What a bacterial prolyl isomerase asks of a nanobody

The target is a peptidyl-prolyl cis-trans isomerase from Vibrio, an enzyme of the kind that helps proteins fold by turning the peptide bond before proline. The site poses a mixed chemical problem. Its middle is crowded with aromatic and aliphatic side chains, which favor greasy partners, while its edges carry polar and charged groups that are costly to bury unless something pairs with them. A binder has to satisfy both at once.

Target sequence: MKVHYHGELLDGTVFDSSVERGEPISFGLNQVIKGWQEGVQLMVVGEKTRFYIPSNLGYGKNGTGPIPPSAVLIFDVELLAIE

The binder is a nanobody, which meets its target through three loops, CDR1, CDR2 and CDR3. Residues are numbered straight along each chain as shown.

Starting nanobody: EVQLVESGGGLVQPGGSLRLSCAASGRTSRINVMAWFRQAPGQEREFVAGIRWSDGSTLYADSVRGRFTNSRDNSKNTLYLQMNSLRAEDTAVYYCAALSHMMIVDYTPASFYNYWGQGTLVTVSS

Computed backbone of the complex, before any changes:
Amino acid sequence: MKVHYHGELLDGTVFDSSVERGEPISFGLNQVIKGWQEGVQLMVVGEKTRFYIPSNLGYGKNGTGPIPPSAVLIFDVELLAIE
Amino acid sequence: EVQLVESGGGLVQPGGSLRLSCAASGRTSRINVMAWFRQAPGQEREFVAGIRWSDGSTLYADSVRGRFTNSRDNSKNTLYLQMNSLRAEDTAVYYCAALSHMMIVDYTPASFYNYWGQGTLVTVSS
């Protein structure tokens, strides 16, 4: 699957964005966090969807990098292609 | 952006050891994973060892498990690869790479890595 995405915390802090970099990412569903596996597999090409991902479907109590422990993740995802 | 500079490569005899370093600078707060890849002549880049920046957990390619140790310093801006029991087949250019995509959990594919160093040559020969 090929997407553009934009990720924020609930307070609006941007932790990651392919849109800001201008380059989409291609991935297999088994290569991403559980919240993406559940949400993105339901999308159709051309769809834009906002996901609210609870921490147990993301990085849990540990967080990662800019993502604090127990954070809810907001992802805006646009499905560009199924590869 | 993120800049990566490798050092520590060289010529070593079989059974010897080397320690590679990778200094990261720039916008390092968004790094998810740092990893070492290697490329022998005529081969594609292959994953060697990775470390998830948040918790320090590590992953090794089967070919290096038990011989190589990936680690970072307490500042979290420098990645080290301790290579022990080196073999001729370990001869390659070793690349430091950084991955900033925060949804990726399977980080062994080189295509997920946003930033790459210039490489440091390791030659294992008599």

On the target, the greasy part includes Tyr5, Phe15, Ile25, Phe27, Val32, Ile33, Trp36, Tyr59 and Phe75. Around it lie Asp16, Glu20, Arg21, Gln31, Asn62 and Thr64. In the starting model, the binder's CDR3 covers most of the greasy part, and CDR1 and CDR2 reach toward the polar edge.

No laboratory has measured any of this binding: the structures and the verdicts alike are computed predictions. Each step below is tried on the running best, the best design found up to that point.

Q: The first step is Val105Trp, in the middle of the binder's CDR3. What happens when a small aliphatic side chain becomes a large aromatic one?

A: With Val105Trp, predicted binding is stronger, and the swap is carried forward. Val105 pairs backbone to backbone with the target's Gln31 and rests against Gln31, Val32 and Ile33. Trp105 keeps the backbone pairing and the contacts with Val32 and Ile33, and adds the target's Tyr59. The likely reason is size: a broad aromatic ring covers more greasy surface. Nearby, the binder's Met103 also shifts, reaching the target's Ile25 and Phe27 but leaving Val32.

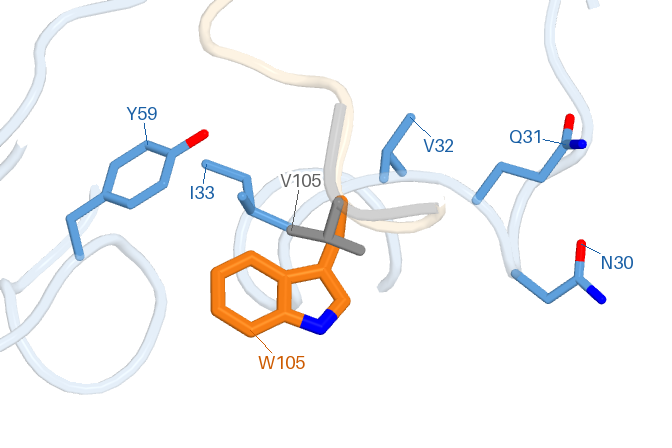
Close-up of Val105Trp, with the old side chain in gray, the new one in orange and the target's Asn30, Gln31, Val32, Ile33 and Tyr59 in blue. Only one of the repeated predictions is pictured each time, with dashes for its possible hydrogen bonds; a bond that most other predictions lack is treated as absent in the text.

Q: Next comes a double step in CDR3, Ser100Gly/Ile104Gly. Can the loop do without these two side chains?

A: Ser100Gly/Ile104Gly scores far below the running best, by prediction, and is dropped. Beforehand, Ser100 only grazes the target's Asp16, while Ile104 sits against the target's Ile25. Afterward the model finds no placement it trusts, so there are no new contacts to read. Glycine has no side chain to bury and makes a loop more flexible, which may be the trouble, but the two swaps are not separated.

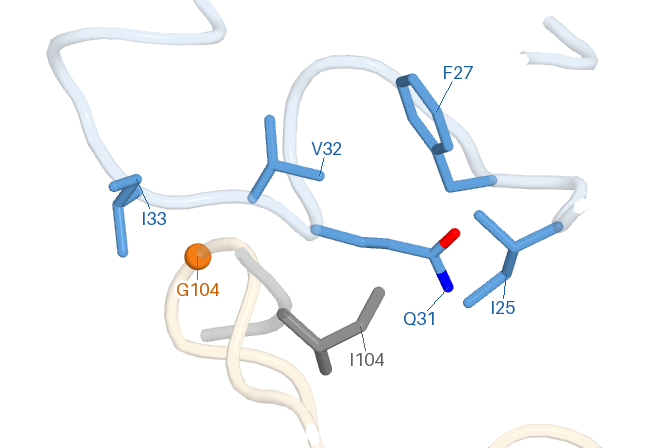
Close-up of Ile104Gly, the variant laid onto the earlier design's pose, with the target's Ile25, Phe27, Gln31, Val32 and Ile33.

Q: Asn32Gln/Phe112Ser pairs a swap in CDR1 with one near the end of CDR3. One lengthens an amide side chain; the other trades an aromatic ring for a small polar group. How does the pair fare?

A: Asn32Gln/Phe112Ser is a poorer predicted binder, and the running best stands. Gln32 keeps the hydrogen bond to the target's Tyr59 and also touches Tyr59 and Thr64. Phe112 had lain against the target's Phe27 and Gln31; Ser112 offers only a hydrogen bond to Gln31. The lost ring contact may matter, though this step cannot say which swap does the harm.

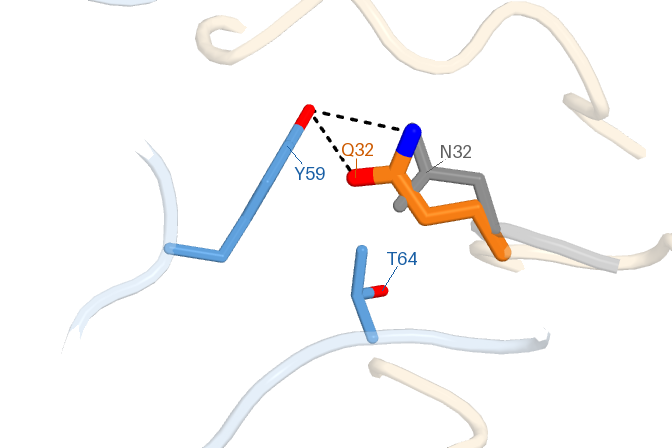
Close-up of Asn32Gln, with the target's Tyr59 and Thr64.

Q: Met103Ile, in the heart of CDR3, replaces a flexible greasy side chain with a branched one. Is one greasy residue as good as another here?

A: Met103Ile leaves predicted binding weaker, so Met103 stays. The contacts do not explain why. Ile103 still touches the target's Tyr5, Ile25, Phe27, Trp36 and Phe75, gains Val32, and keeps its backbone pairing with Ile33. A difference in how well the two shapes fit is possible, but the contacts alone do not show it.

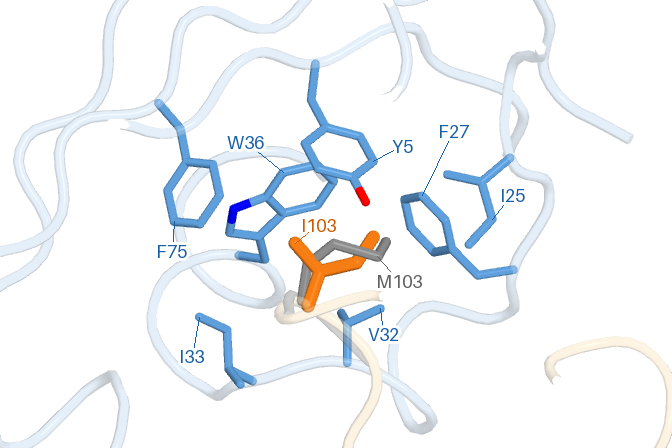
Close-up of Met103Ile, with the target's Tyr5, Ile25, Phe27, Val32, Ile33, Trp36 and Phe75.

Q: Ile31Thr, in CDR1, makes a greasy side chain smaller and more polar. Does the interface notice?

A: Ile31Thr is less likely to bind, by the model, and is not kept. Ile31 itself has only slight contact with the target's Thr64 and Gly65, and Thr31 has none that lasts. The neighbors rearrange: Ser29 and Asn32 now touch Gly65 and Arg30 touches Phe15, but Asn32 loses its hydrogen bond to Tyr59, Ser54 leaves Thr64 and Met103 leaves Phe27. The loss may therefore be indirect, felt through the residues around position 31.

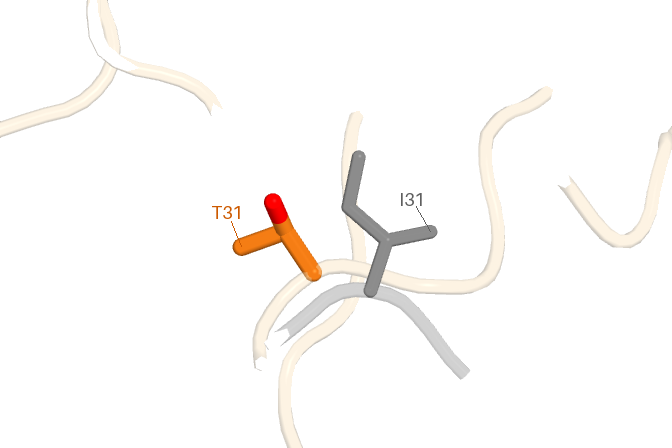
Close-up of Ile31Thr, where no target residue is close enough to be drawn.

Q: Phe112Gln, near the end of CDR3, exchanges an aromatic ring for a polar amide. Can the amide stand in?

A: Phe112Gln brings a large predicted loss, and Phe112 is retained. The ring had rested against the target's Phe27 and Gln31. With Gln112 the model no longer commits to a binding pose, so no replacement contact can be described. An amide is a poor match for an aromatic neighbor such as Phe27, which is a plausible reason.

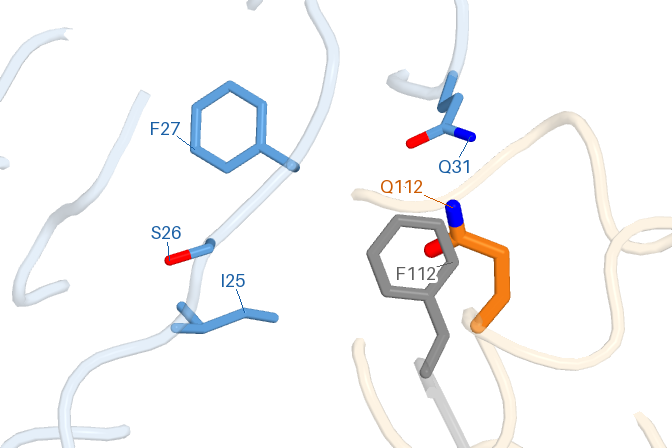
Close-up of Phe112Gln, with the target's Ile25, Ser26, Phe27 and Gln31.

Q: Met103Gln returns to the heart of CDR3, this time with a polar side chain of similar length. What does polarity do there?

A: Met103Gln scores far below the running best in the prediction, and is rejected. Gln103 gains a hydrogen bond to the target's Tyr5 and contact with Val32, and it keeps Trp36 and the backbone pairing with Ile33. It gives up Ile25, Phe27 and Phe75. The probable cost is burying a polar amide among greasy and aromatic side chains, which one new hydrogen bond does not appear to repay.

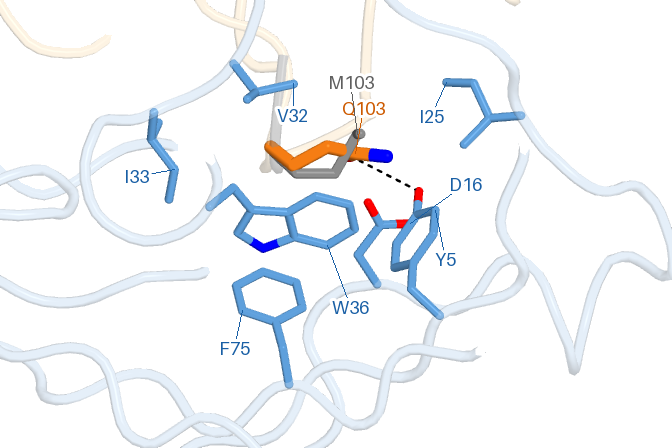
Close-up of Met103Gln, with the target's Tyr5, Asp16, Ile25, Val32, Ile33, Trp36 and Phe75.

Q: Asp55Gln is in CDR2. It removes a negative charge and puts a longer, neutral amide in its place. Does that suit the polar edge?

A: Asp55Gln is a better predicted binder and becomes part of the running best. Asp55 just skims the target's Asn62, whereas Gln55 lies firmly against it. Next door, the side chain of Ser54 gains a hydrogen bond to the backbone of the target's Gly65. The extra length of glutamine probably helps it reach, and a neutral amide sits comfortably beside asparagine.

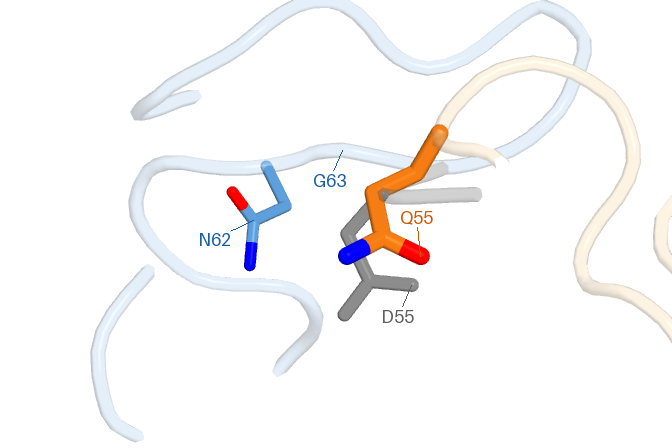
Close-up of Asp55Gln, the old binder laid onto the new pose, with the target's Asn62 and Gly63.

Q: Arg30Tyr/Arg52Phe swaps two positive charges for two aromatic rings, one in CDR1 and one in CDR2. Is that a fair trade?

A: Arg30Tyr/Arg52Phe is far less likely to bind, by the model, and goes no further. Arg30 had formed a salt bridge with the target's Glu20, hydrogen-bonded to the backbone of Val14 and touched Val14 and Phe15; Arg52 had made only light contact with Tyr59. The double variant has no pose worth reading. Losing two charges at once may be part of it, but neither swap can be blamed alone.

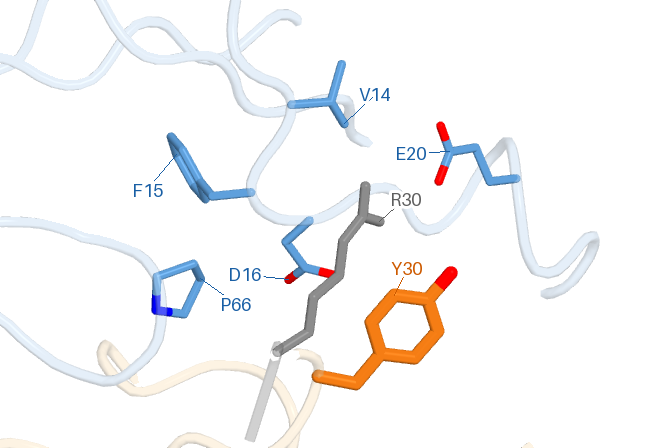
Close-up of Arg30Tyr, the variant laid onto the earlier design's pose, with the target's Val14, Phe15, Asp16, Glu20 and Pro66.

Q: Asn32Trp puts the largest natural side chain into CDR1 in place of a small amide. Is there a use for it?

A: Asn32Trp makes predicted binding much weaker, and Asn32 remains. The asparagine side chain hydrogen-bonds to the target's Tyr59 and Thr64, and its backbone makes a further hydrogen bond to Thr64. With Trp32, the model cannot place the complex reliably. Tryptophan is much bulkier and cannot copy an amide's hydrogen bonding, so either crowding or lost polar contact could be responsible.

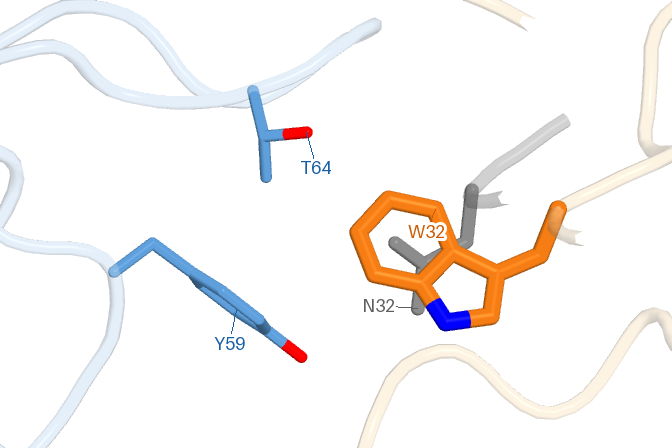
Close-up of Asn32Trp, with the target's Tyr59 and Thr64.

Q: Met103Val/Trp105Leu shrinks two neighboring greasy side chains in CDR3 while keeping both greasy. How much does bulk count?

A: Met103Val/Trp105Leu takes a large predicted loss, and both older residues stay. Val103 keeps its backbone pairing with the target's Ile33 and its contact with Trp36 and Phe75, but loses Tyr5, Ile25 and Phe27. Leu105 still touches everything Trp105 did. At the edge, Asn32 loses its side-chain hydrogen bonds to Tyr59 and Thr64. Reduced bulk is the likely theme, though the step does not divide the loss between the two swaps.

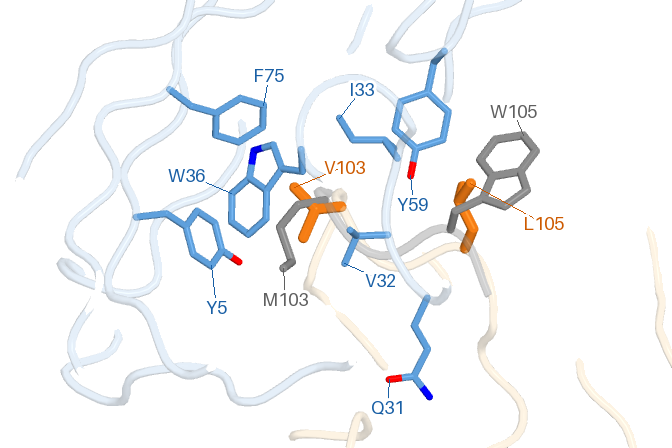
Close-up of Met103Val/Trp105Leu, with the target's Tyr5, Gln31, Val32, Ile33, Trp36, Tyr59 and Phe75.

Q: Asn32Pro gives CDR1 a rigid, nonpolar residue where the amide was. What becomes of the contacts?

A: Asn32Pro falls far below the running best in predicted binding, and is set aside. Pro32 touches the target's Thr64, but every hydrogen bond that Asn32 made to Tyr59 and Thr64 is gone. Farther off, Met103 loses Phe75. Proline's side chain cannot hydrogen-bond, which fits the result.

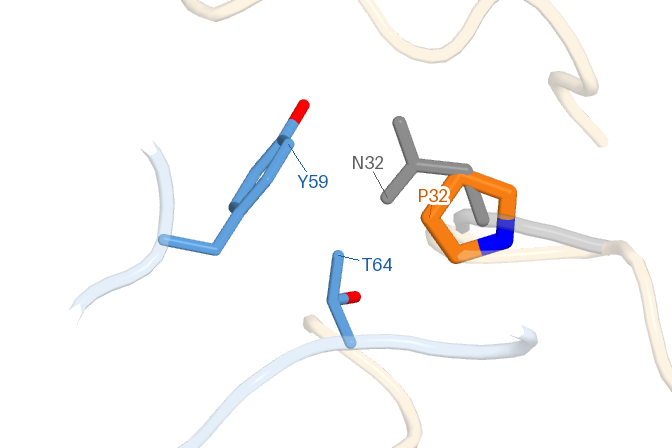
Close-up of Asn32Pro, with the target's Tyr59 and Thr64.

Q: Met102Ala, in CDR3, trims a long greasy side chain to a single methyl group. Does the rest of the loop make up for it?

A: Met102Ala is a poorer predicted binder, so Met102 is kept. Ala102 retains the backbone hydrogen bonds to the target's Asp16 and Tyr59 and still touches Phe15 and Asp16, but it no longer reaches Pro66 or Ile67. The neighboring Met103 also loses Phe27 and Phe75. The smaller side chain simply covers less greasy surface, which is probably the main cost.

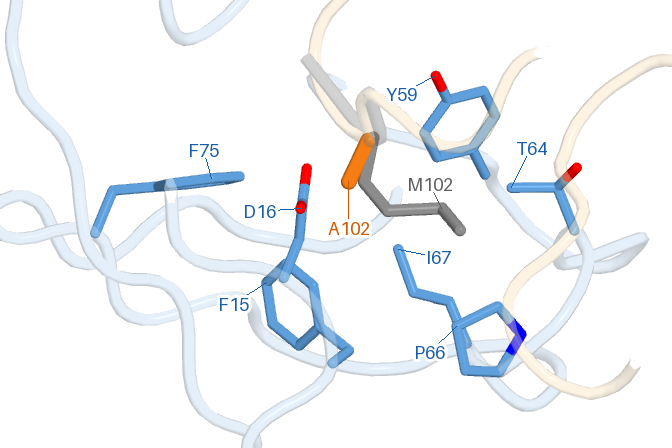
Close-up of Met102Ala, with the target's Phe15, Asp16, Tyr59, Thr64, Pro66, Ile67 and Phe75.

Q: Arg30Ser/Asn32His changes two CDR1 positions, one losing its charge and length, the other gaining a ring that can still hydrogen-bond. Where does that leave the binder?

A: Arg30Ser/Asn32His is less likely to bind, by the model, and the running best is unchanged. His32 holds side-chain hydrogen bonds to the target's Tyr59 and Thr64 and lies against both. Ser30 gives up the salt bridge with Glu20 and the contacts with Val14 and Phe15, and is left with a faint touch on Gly65 and Pro66. The emptier position 30 is a reasonable suspect, but the step does not isolate it.

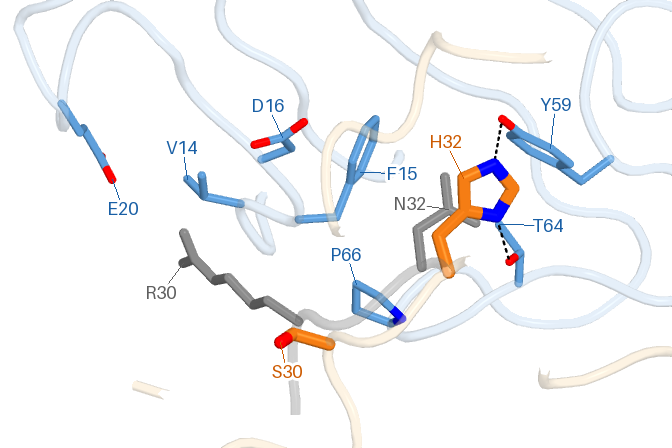
Close-up of Asn32His/Arg30Ser, with the target's Val14, Phe15, Asp16, Glu20, Tyr59, Thr64 and Pro66.

Q: Phe112Leu keeps the end of CDR3 greasy but removes the aromatic ring. Is greasiness enough?

A: Phe112Leu weakens predicted binding by a wide margin, and Phe112 holds its place. Leu112 still touches the target's Gln31 but not Phe27. Met103 is disturbed too, gaining Val32 while losing Phe27 and Phe75. Leucine is smaller and has no ring to set against Phe27, which likely accounts for some of the loss.

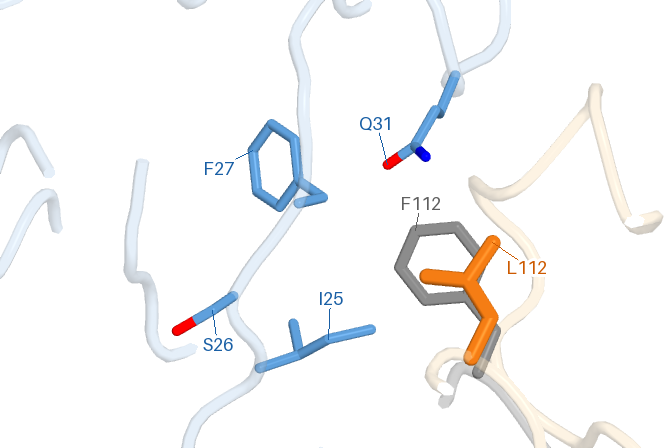
Close-up of Phe112Leu, with the target's Ile25, Ser26, Phe27 and Gln31.

Q: Met102Gly takes the side chain away altogether at that CDR3 position. What remains?

A: Met102Gly gives a predicted loss, and methionine stays. The backbone hydrogen bonds to the target's Asp16 and Tyr59 survive, but all contact with Phe15, Pro66 and Ile67 through the side chain disappears. New hydrogen bonds form in CDR2, from Arg52 to Thr64 and from the Gln55 side chain to the backbone of Asn62, yet they do not make up the difference. The missing greasy surface is the likeliest reason.

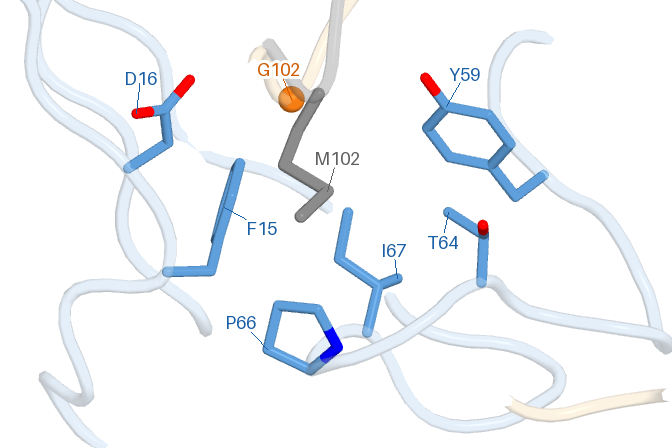
Close-up of Met102Gly, with the target's Phe15, Asp16, Tyr59, Thr64, Pro66 and Ile67.

Q: Arg30Tyr/Ser111Lys puts an aromatic ring in CDR1 and a positive charge near the end of CDR3. How does this combination do?

A: Arg30Tyr/Ser111Lys scores above the running best, by prediction, and both swaps are carried forward. Tyr30 gives up the salt bridge with the target's Glu20 and the hydrogen bond to the backbone of Val14, and lies against Phe15 and Pro66 instead. Lys111 makes only glancing contact with Ser26, where Ser111 had no steady partner. An aromatic ring suits Phe15 and Pro66, so Tyr30 may well contribute, but the two swaps are not tested apart.

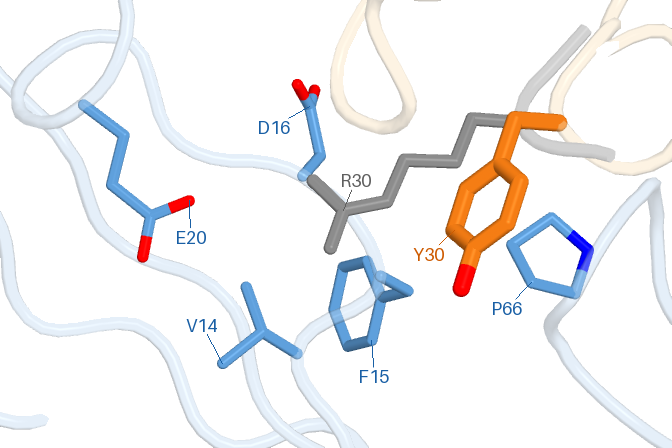
Close-up of Arg30Tyr, with the target's Val14, Phe15, Asp16, Glu20 and Pro66.

That was the last step, and its design is the best of the run. It carries Arg30Tyr, Asp55Gln, Val105Trp and Ser111Lys, and its predicted binding is far stronger than that of the starting nanobody.

Final nanobody: EVQLVESGGGLVQPGGSLRLSCAASGRTSYINVMAWFRQAPGQEREFVAGIRWSQGSTLYADSVRGRFTNSRDNSKNTLYLQMNSLRAEDTAVYYCAALSHMMIWDYTPAKFYNYWGQGTLVTVSS

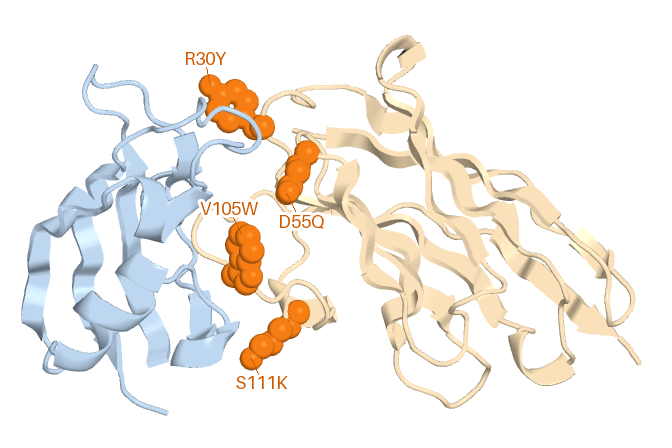
The whole final complex, with the target in pale blue, the binder in pale orange and the side chains that differ from the start as orange spheres.

Q: What does this target want from a binder?

A: The predictions favor a greasy, well-filled CDR3. Position 103 does best as methionine, facing the target's Tyr5, Ile25, Phe27, Trp36 and Phe75: glutamine is far worse, and even isoleucine is worse although it keeps the contacts. Position 102 also wants methionine's length, since alanine and glycine both lose ground with the backbone hydrogen bonds intact. Position 112 wants an aromatic ring against Phe27; leucine and glutamine each fall far behind. At position 105, tryptophan beats valine, while leucine was tried only alongside a change at 103.

At the polar edge, the predictions favor a small amide at position 32 to hydrogen-bond with the target's Tyr59 and Thr64. Tryptophan and proline fail badly there, while glutamine and histidine were tried only with other swaps, in steps that lost. Position 55 prefers glutamine, beside Asn62, to aspartate. Position 31 is best left as isoleucine, despite its slight contact.

Some questions stay open. Tyrosine at position 30 belongs to a winning pair with Lys111 and to a losing pair with Phe52, so its own worth is unsettled, as is that of Lys111. What the predictions advise against is clearer: polar side chains in the greasy center, trimmed side chains in CDR3, and bulk or rigidity at position 32.